Q: The target here is a bilaterian peptidyl-tRNA hydrolase, the enzyme that frees tRNA from peptides that leave the ribosome too early. Its sequence, possibly a single domain, is: MSTNTIVQYILLRTDLLKEMGWSIGSVVAQACHASTAVLHLYKDDETTMKYLDDMDNMHKVVLEVPNEDSLKKVAEKLKENFISHKLWIEQPENIPTCIALKPYPKDEVKKFVGKYKLLKLQMNGD
The binder is a nanobody, numbered straight along its chain rather than by an antibody scheme, and it starts as: QVQLVESGGGLVQAGGSLRLSCAASRRGFKILGMAWFRQAPGKEREFVAKIDLQIGELTYGDSVKGRFTISRDNAEYLVYLQMDSLKPEDTAVYYCAAEARLIGVPGSRSKVYWGQGTQVTVSS

The two are predicted to dock like this:
């Protein structure tokens, strides 16, 4: 029971900041876009409703992917396995930036996202 | 249990068309999405197309994009795969799959159910 926490997984491209020169604010906004969109799309889903009913204790995990190709490959795997998600396409650039999954019990989606590392933005070289 | 029955397979010449149908029984279940997969001899199963019935989104595999169209009947029991511009490499057994959840059981999890498959053969 307690080990089956409902979590929203988010996969975010790190090359937006590291290689394409996006501001940190713009990169963070991608996760916000994807998260807001997927929660709205699946607002009537039972696990989304349960997740939002406990609003003060929402769990999100932000994972990193290195580039567009890696992000698209994850999206394909999710589609093929009936895992509800939103792939955010940023305008006007028309590029995919972020995936937000619908909220899921952690164990239901672990095999699809578990190989990705937590997003870490290194500010200093200590 | 959700039962899925595929139909519409057969032999067709390259460049031709076929329409596959999948009927899902859903007594006591809510169908959340339906998809088509295919498997050629000696190959792994390949995703073909999906319709998300919760949000209406359509998704296609790269190899069939622009040639295949997934749709549903207004009666909600039937999903179709219109296959146009068929090629010999489209030869496979086509499987219907559905994601479904029990109605009226809070916290129930969905499961994916599979049909028996229908053979499509595209000759040159």
Where does it sit on the target?

A: Its second and third CDR loops do most of the work, with Ala35 of CDR1 and Phe47 of the framework helping. On the target, Leu41 and Tyr42 offer a greasy and aromatic patch, Phe82 is a central hydrophobic contact, and Lys79 lies close by. Asp45, Asp107 and Glu108 supply negative charge, while Lys50 and Lys102 supply positive charge. All structures and binding effects discussed here come from calculation, not from any experiment, so whether any of these designs binds in reality is unknown.

Q: Take K50Y + E99W as the first candidate. What do the old residues do?

A: In the parent, binder Lys50 in CDR2 hydrogen-bonds to the backbone of target Lys79 and packs against Lys79 and Phe82. Glu99 in CDR3 also lies on Phe82. The candidate is predicted to bind far worse, so the parent stays. The model gives no reliable placement for either new side chain. Perhaps two bulky aromatic rings are hard to fit around Phe82, but the edits are not separated.

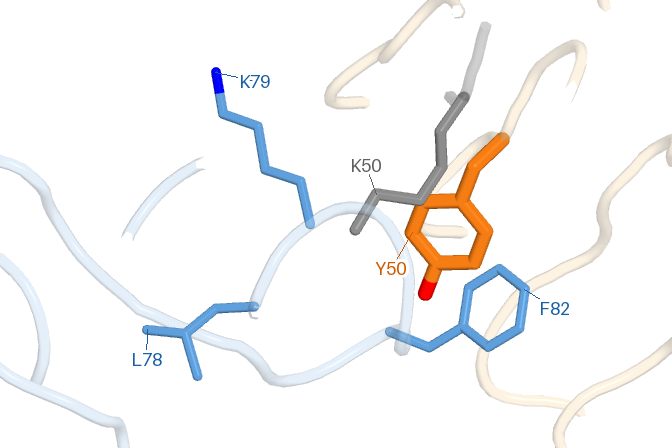
Close-up of K50Y near target residues Leu78, Lys79 and Phe82, with the old side chain gray, the new one orange and the target blue. In every panel, a dashed line is a polar contact in that particular model; some don't hold up in repeat predictions, and the text doesn't count them.

Q: Next is A35T + T59A + R109F, across all three CDRs. What is at stake?

A: Ala35 packs on Phe82, Thr59 packs on Lys79, and Arg109 forms salt bridges with Asp107 and Glu108 of the target. Predicted affinity decreases sharply, and the parent is kept. The new contacts cannot be read with confidence. One possible contributor is Thr35, which brings a polar group and extra size to a spot where a small alanine meets a phenylalanine. The share of each edit remains unknown.

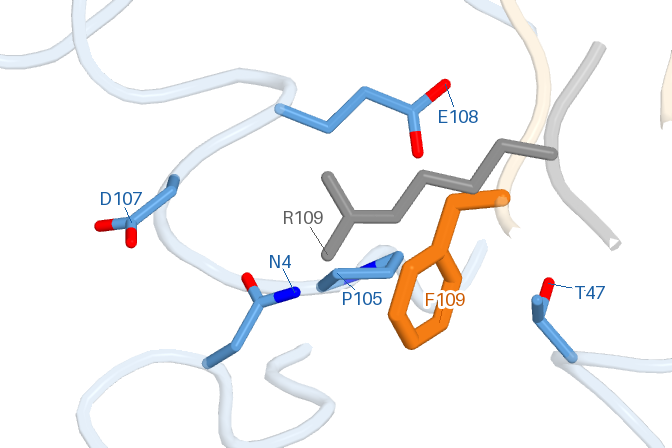
Close-up of R109F near target residues Asn4, Thr47, Pro105, Asp107 and Glu108.

Q: What about P106T + R109E, both in CDR3?

A: Pro106 has no steady partner on the target, whereas Arg109 holds its salt bridges to Asp107 and Glu108. This candidate is predicted to bind far worse and is dropped. Its interface is not modelled reliably, but charge offers a likely reason: Glu109 would put a negative group beside two acidic target residues.

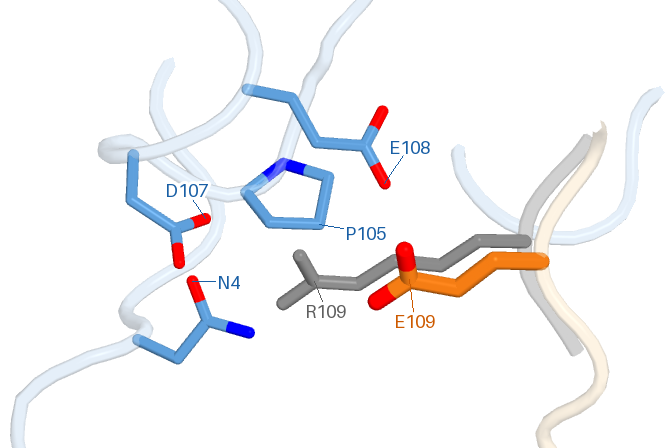
Close-up of R109E, laid onto the earlier design's pose, near target residues Asn4, Pro105, Asp107 and Glu108.

Q: And E99N + P106E, again from the starting design?

A: Glu99 packs on target Phe82, and Pro106 still touches nothing steadily. Here the prediction is better binding, and the candidate becomes the parent. Asn99 keeps the Phe82 contact, Glu106 lightly meets target Lys50, and binder Ser110 gains a hydrogen bond to Glu108, although Arg109 loses its salt bridge to that same Glu108. A plausible reason is that a neutral side chain suits Phe82 better than a charged one, while Glu106 brings a favorable charge near Lys50. The two effects cannot be told apart.

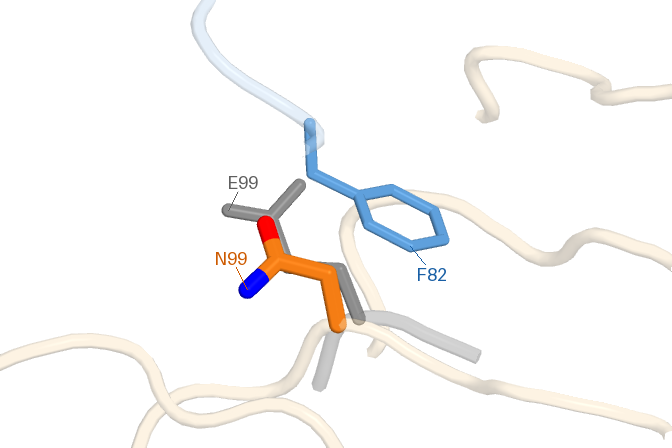
Close-up of E99N near target residue Phe82.

Q: On that new parent, consider A35G + Q54R.

A: Ala35 packs on Phe82. Gln54, in CDR2, packs on target Tyr42 and hydrogen-bonds to Asp45. The pair is predicted to bind much worse, so the parent is unchanged. No dependable contacts emerge for the new residues. Glycine has no side chain to offer Phe82, which may contribute; the effect of Arg54 is less clear, since its charge could in principle suit Asp45.

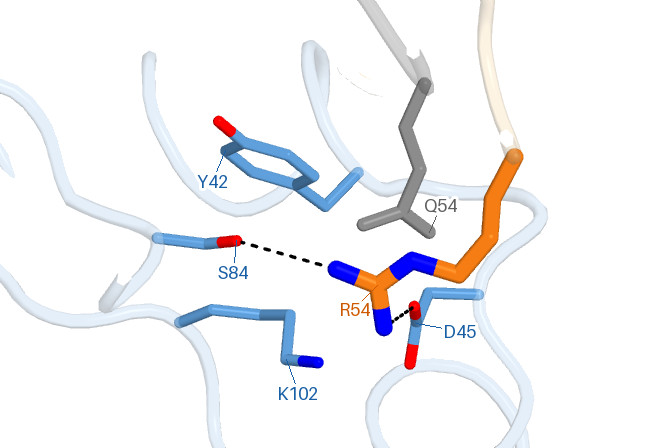
Close-up of Q54R near target residues Tyr42, Asp45, Ser84 and Lys102.

Q: Now K30H + D52E. The second edit keeps the negative charge, doesn't it?

A: It does, but it lengthens the side chain. Asp52 in CDR2 hydrogen-bonds to target Tyr42, while Lys30 in CDR1 only grazes target Asp44. Predicted affinity decreases by a large margin, and the parent stands. The modelled interface is too uncertain to show what replaces the Tyr42 bond. The extra length of glutamate may not suit that spot, though the histidine edit could also matter.

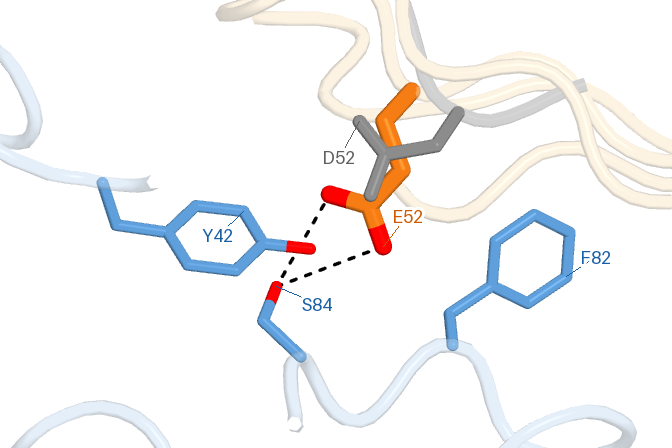
Close-up of D52E near target residues Tyr42, Phe82 and Ser84.

Q: What happens with R101Y + E106Y in CDR3?

A: Arg101 sits near target Lys102, a like charge, and Glu106 lightly touches target Lys50. Replacing an apparently awkward arginine might look attractive, yet the candidate is predicted to bind far worse and is not carried forward. Tyr101 even gains a hydrogen bond to target Glu46, and Tyr106 still brushes Lys50. The contacts therefore don't account for the size of the drop; losing the negative charge near Lys50 is only a possible part of it.

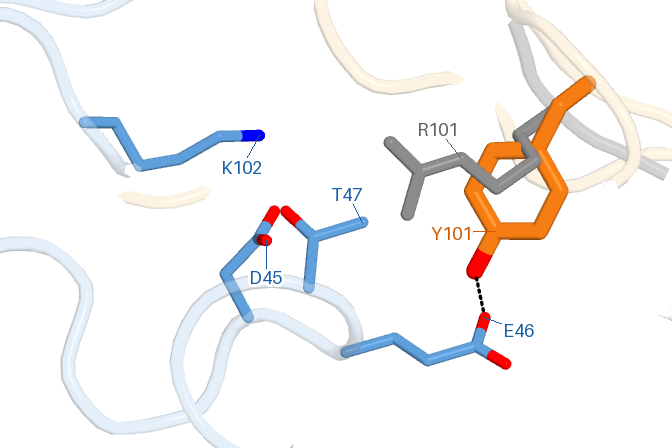
Close-up of R101Y near target residues Asp45, Glu46, Thr47 and Lys102.

Q: Suppose the same two tyrosines come with a CDR2 edit: I55L + R101Y + E106Y.

A: Ile55 packs on target Leu41 and Tyr42; Arg101 and Glu106 have the roles just described. Again the prediction is far worse binding, and the parent remains. This time the model doesn't settle on a believable interface. Since the tyrosine pair already fares badly without I55L, this result says little about leucine at position 55.

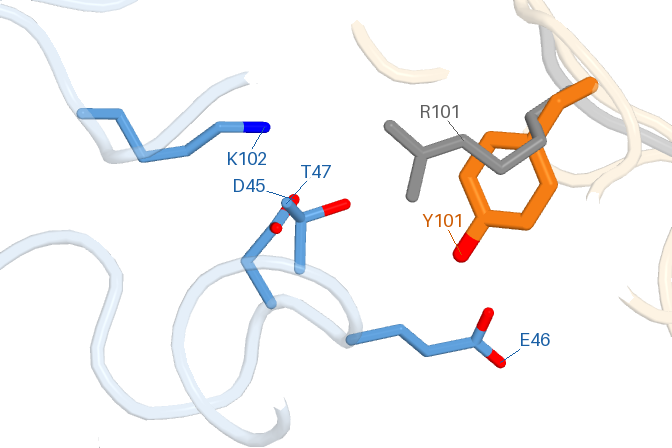
Close-up of R101Y, laid onto the earlier design's pose, near target residues Asp45, Glu46, Thr47 and Lys102.

Q: How does N99L + V105I compare?

A: Asn99 packs on Phe82, and Val105 has no steady contact with the target. The candidate is predicted to bind worse, though not drastically so, and the parent is retained. Leu99 still packs on Phe82, but the hydrogen bond from binder Ser110 to target Glu108 disappears. That loss may explain the decline, and it suggests that more grease at position 99 is not enough by itself.

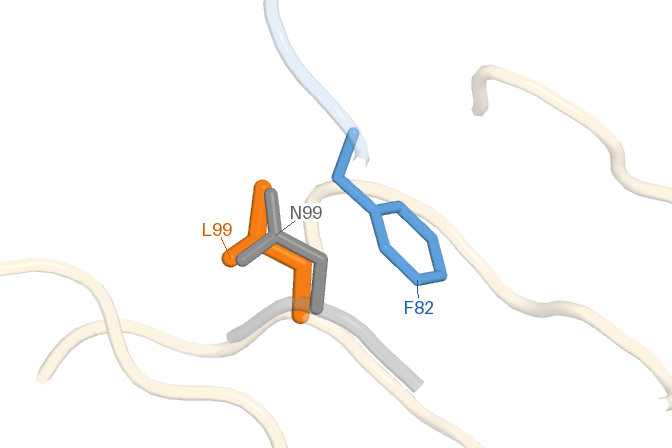
Close-up of N99L near target residue Phe82.

Q: Then G107L + R109F, neighbors in CDR3. Isn't Arg109 well placed?

A: In the parent it hydrogen-bonds to target Asn4, forms a salt bridge with Asp107 and packs on Glu108, while Gly107 only grazes target Lys50. Even so, the candidate is predicted to bind better and becomes the parent. Leu107 packs on target Ile6 and Lys50, and Phe109 on Pro105, Asp107 and Glu108. Glu106 now forms a salt bridge with target Lys50, and the backbone of Ser110 hydrogen-bonds to Glu108. Greater hydrophobic contact probably makes up for the lost charge pairing. The edits act together here, so neither can claim the gain.

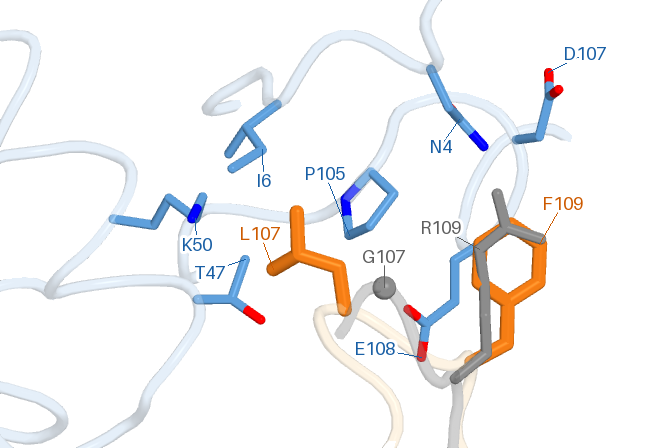
Close-up of G107L and R109F near target residues Asn4, Ile6, Thr47, Lys50, Pro105, Asp107 and Glu108.

Q: What about I55E + A97R on this parent?

A: Ile55 packs on target Leu41 and Tyr42, and Ala97 in CDR3 packs on Phe82. Binding is predicted to be far worse, leaving the parent in place. No firm contacts are modelled for either new residue. Both edits exchange a hydrophobic side chain for a charged one against nonpolar or aromatic surface, which is the likely trouble.

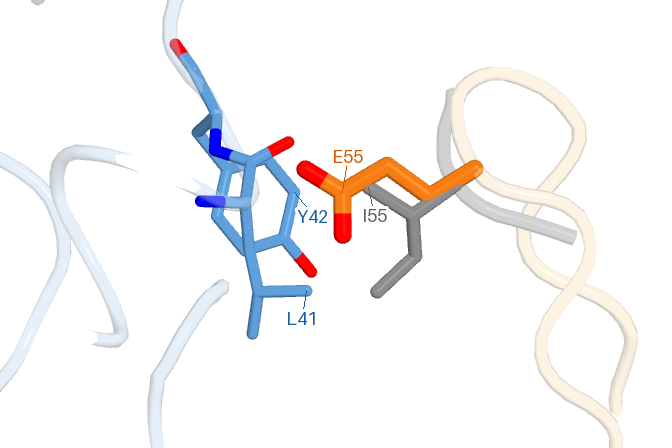
Close-up of I55E, laid onto the earlier design's pose, near target residues Leu41 and Tyr42.

Q: D52E comes back, now as D52E + V112R.

A: Asp52 still hydrogen-bonds to and packs on target Tyr42, and Val112, late in CDR3, packs on Phe82. This candidate is also predicted to bind far worse, and the parent holds. The new interface can't be trusted in detail. Arg112 would set a charge against Phe82, a probable cost, while the longer Glu52 may add its own.

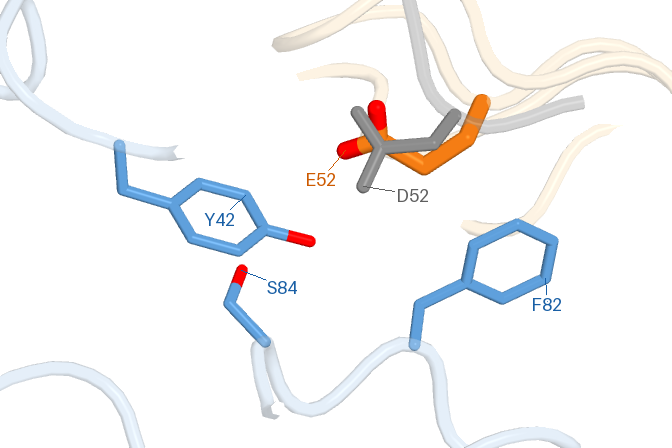
Close-up of D52E near target residues Tyr42, Phe82 and Ser84.

Q: And two tyrosines around Phe82, K50Y + V112Y?

A: Binder Lys50 hydrogen-bonds to the backbone of target Lys79 and packs on Phe82, where Val112 also packs. Predicted affinity decreases greatly, so nothing is carried forward. Both tyrosines still pack on Phe82, and Tyr112 gains a hydrogen bond to the backbone of target Asn81. What goes missing is the Lys79 hydrogen bond and the salt bridge between binder Glu106 and target Lys50. Crowding by two large rings may be the cause, but the contacts alone don't prove it.

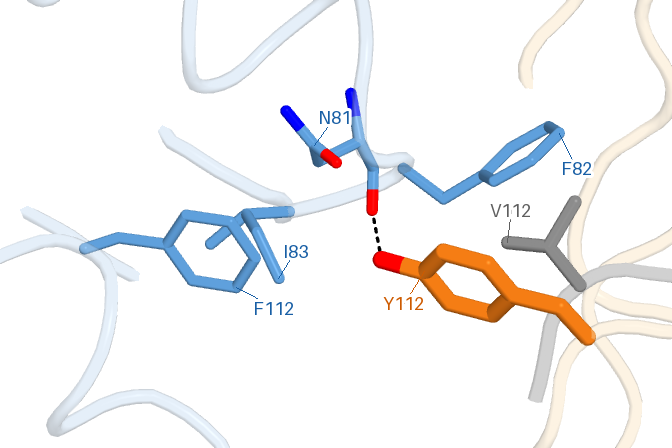
Close-up of V112Y near target residues Asn81, Phe82, Ile83 and Phe112.

Q: Next, G56D + F109E + S110T.

A: Gly56 in CDR2 has no steady contact. Phe109 packs on target Pro105, Asp107 and Glu108, and Ser110 hydrogen-bonds to Glu108 through both its backbone and its side chain. The candidate is predicted to bind worse, and the parent stays. Thr110 keeps both kinds of hydrogen bond, and binder Phe37 newly packs on target Glu80, but Glu109 has only a marginal contact with Glu108. A negative side chain facing acidic residues is the simplest explanation.

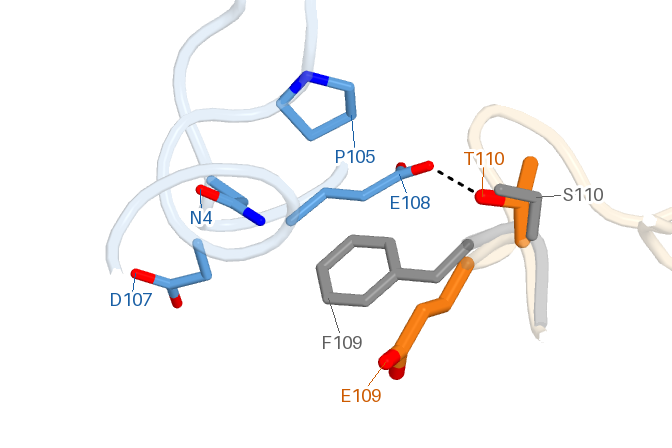
Close-up of F109E and S110T near target residues Asn4, Pro105, Asp107 and Glu108.

Q: How about D52S + E106R + V112L?

A: Asp52 bonds to target Tyr42, Glu106 forms a salt bridge with target Lys50, and Val112 packs on Phe82. The result is a prediction of far worse binding, with the parent unchanged. The arrangement of the new side chains is unresolved. Arg106 would exchange an attractive charge pair for a repulsive one, a likely contributor, but the other two edits may matter as well.

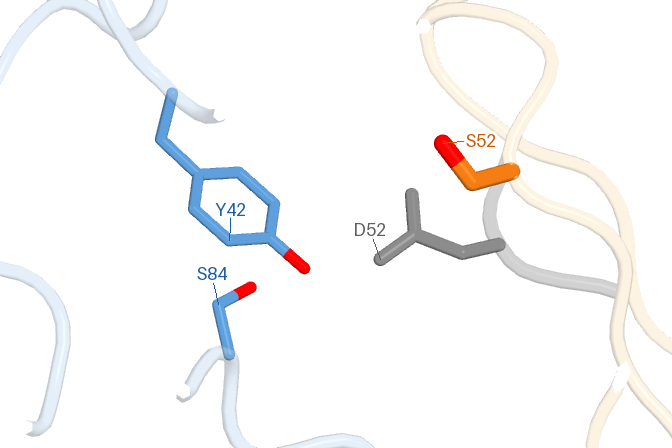
Close-up of D52S near target residues Tyr42 and Ser84.

Q: Does R101D + L107V look gentler?

A: Arg101 now hydrogen-bonds to target Thr47, still near the like-charged Lys102, and Leu107 packs on Ile6 and target Lys50. The candidate is nonetheless predicted to bind far worse, and it is set aside. The model offers no solid view of the new contacts. Asp101 would carry negative charge into a region that includes target Asp45 and Glu46, which may outweigh any attraction to Lys102. Valine is also smaller than leucine.

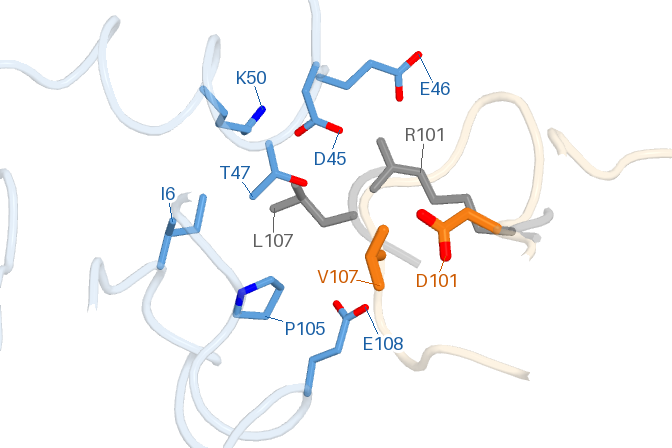
Close-up of R101D and L107V, laid onto the earlier design's pose, near target residues Ile6, Asp45, Glu46, Thr47, Lys50, Pro105 and Glu108.

Q: Now K50I + I103T + V112I.

A: Binder Lys50 hydrogen-bonds to the backbone of target Lys79 and packs on Phe82, Ile103 has no steady contact, and Val112 packs on Phe82. This one is predicted to bind better and becomes the parent. Ile50 packs on Lys79 and Phe82, Ile112 reaches Asn81 as well as Phe82, and binder Glu57 gains a salt bridge with Lys79. Removing a positive charge near Lys79 while adding hydrophobic surface is a reasonable explanation. Thr103 still touches nothing steadily, and the three effects are not separated.

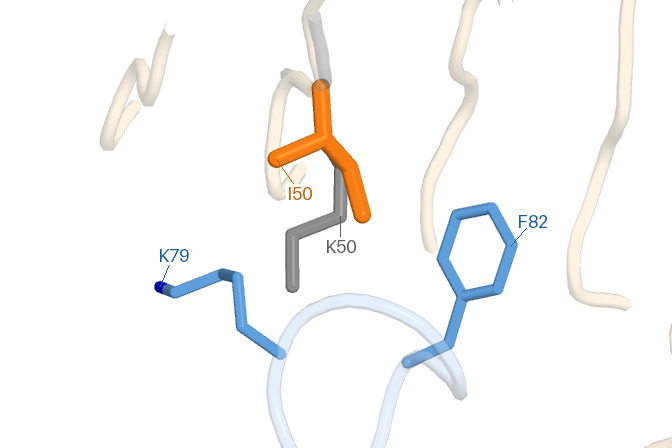
Close-up of K50I near target residues Lys79 and Phe82.

Q: And N99Y + L107F, two larger aromatics in CDR3?

A: Asn99 packs on Phe82, and Leu107 now packs on target Ile6 and Pro105. The candidate is predicted to bind worse, so the parent is kept. Tyr99 holds Phe82 and adds a hydrogen bond to Glu108, but Phe107 moves to target Met1 and Ser2. Meanwhile Ile50 loses its packing on Lys79, Glu57 its salt bridge there, and Ile112 its contact with Asn81. The added bulk may disturb these neighbors, at a cost the new contacts don't repay.

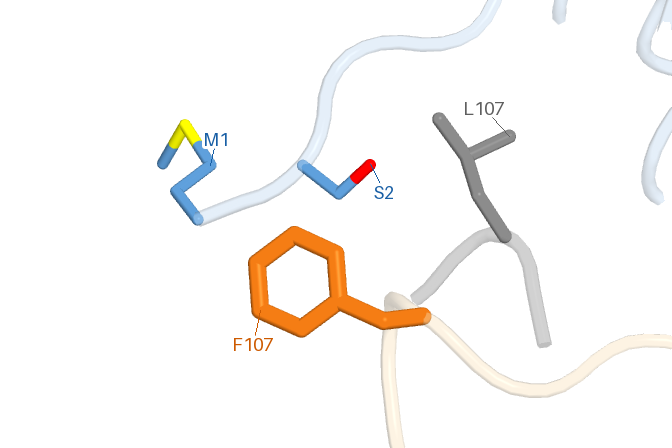
Close-up of L107F, with the old binder laid onto the new pose, near target residues Met1 and Ser2.

Q: Which design is the overall best?

A: It is the parent that carries K50I + I103T + V112I on top of E99N + P106E and G107L + R109F. It is predicted to bind far better than the starting nanobody, with a confidently modelled interface. Its sequence is: QVQLVESGGGLVQAGGSLRLSCAASRRGFKILGMAWFRQAPGKEREFVAIIDLQIGELTYGDSVKGRFTISRDNAEYLVYLQMDSLKPEDTAVYYCAANARLTGVELSFSKIYWGQGTQVTVSS

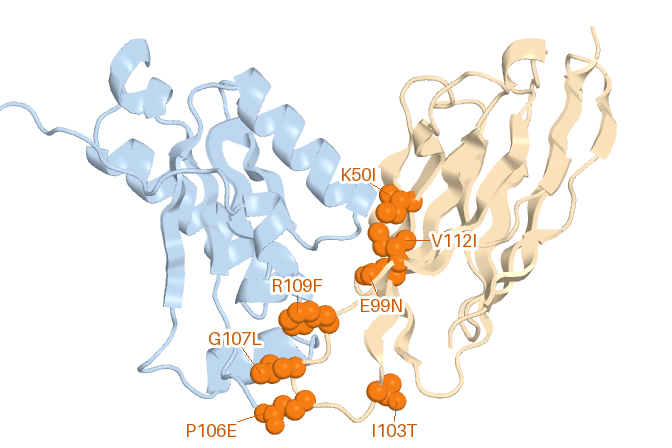
The whole final complex, with the target pale blue, the binder pale orange and the side chains that differ from the start shown as orange spheres.

Q: What, then, does this target want from a binder?

A: Around target Phe82, the predictions favor compact side chains: alanine at 35 and 97, asparagine at 99, and isoleucine at 50 and 112. Tyrosine at 50 or 112, and tryptophan, leucine or tyrosine at 99, all appear in weaker candidates, as does arginine at 97 or 112. Ile50 also leaves room for Glu57 to pair with target Lys79.

In CDR2, keep Asp52 and Gln54 for Tyr42 and Asp45, and a hydrophobic Ile55 for Leu41 and Tyr42. In CDR3, a negative residue at 106 suits target Lys50, leucine at 107 suits Ile6 and Pro105, and phenylalanine at 109 can pack beside Pro105, Asp107 and Glu108. Phe109 appears in one failed combination as well as the successful one, so its value depends on its company. Glutamate there fares poorly both times, as expected next to acidic residues. Ser110 is worth keeping for its hydrogen bonds to Glu108. Arg101 is best left alone, although its contacts don't fully show why.

Most edits were made in combination, so these are leanings rather than proofs for single residues. The broad pattern the predictions favor is compact, mostly hydrophobic packing around Phe82 and Pro105, with charges placed opposite their partners and kept off the greasy patches.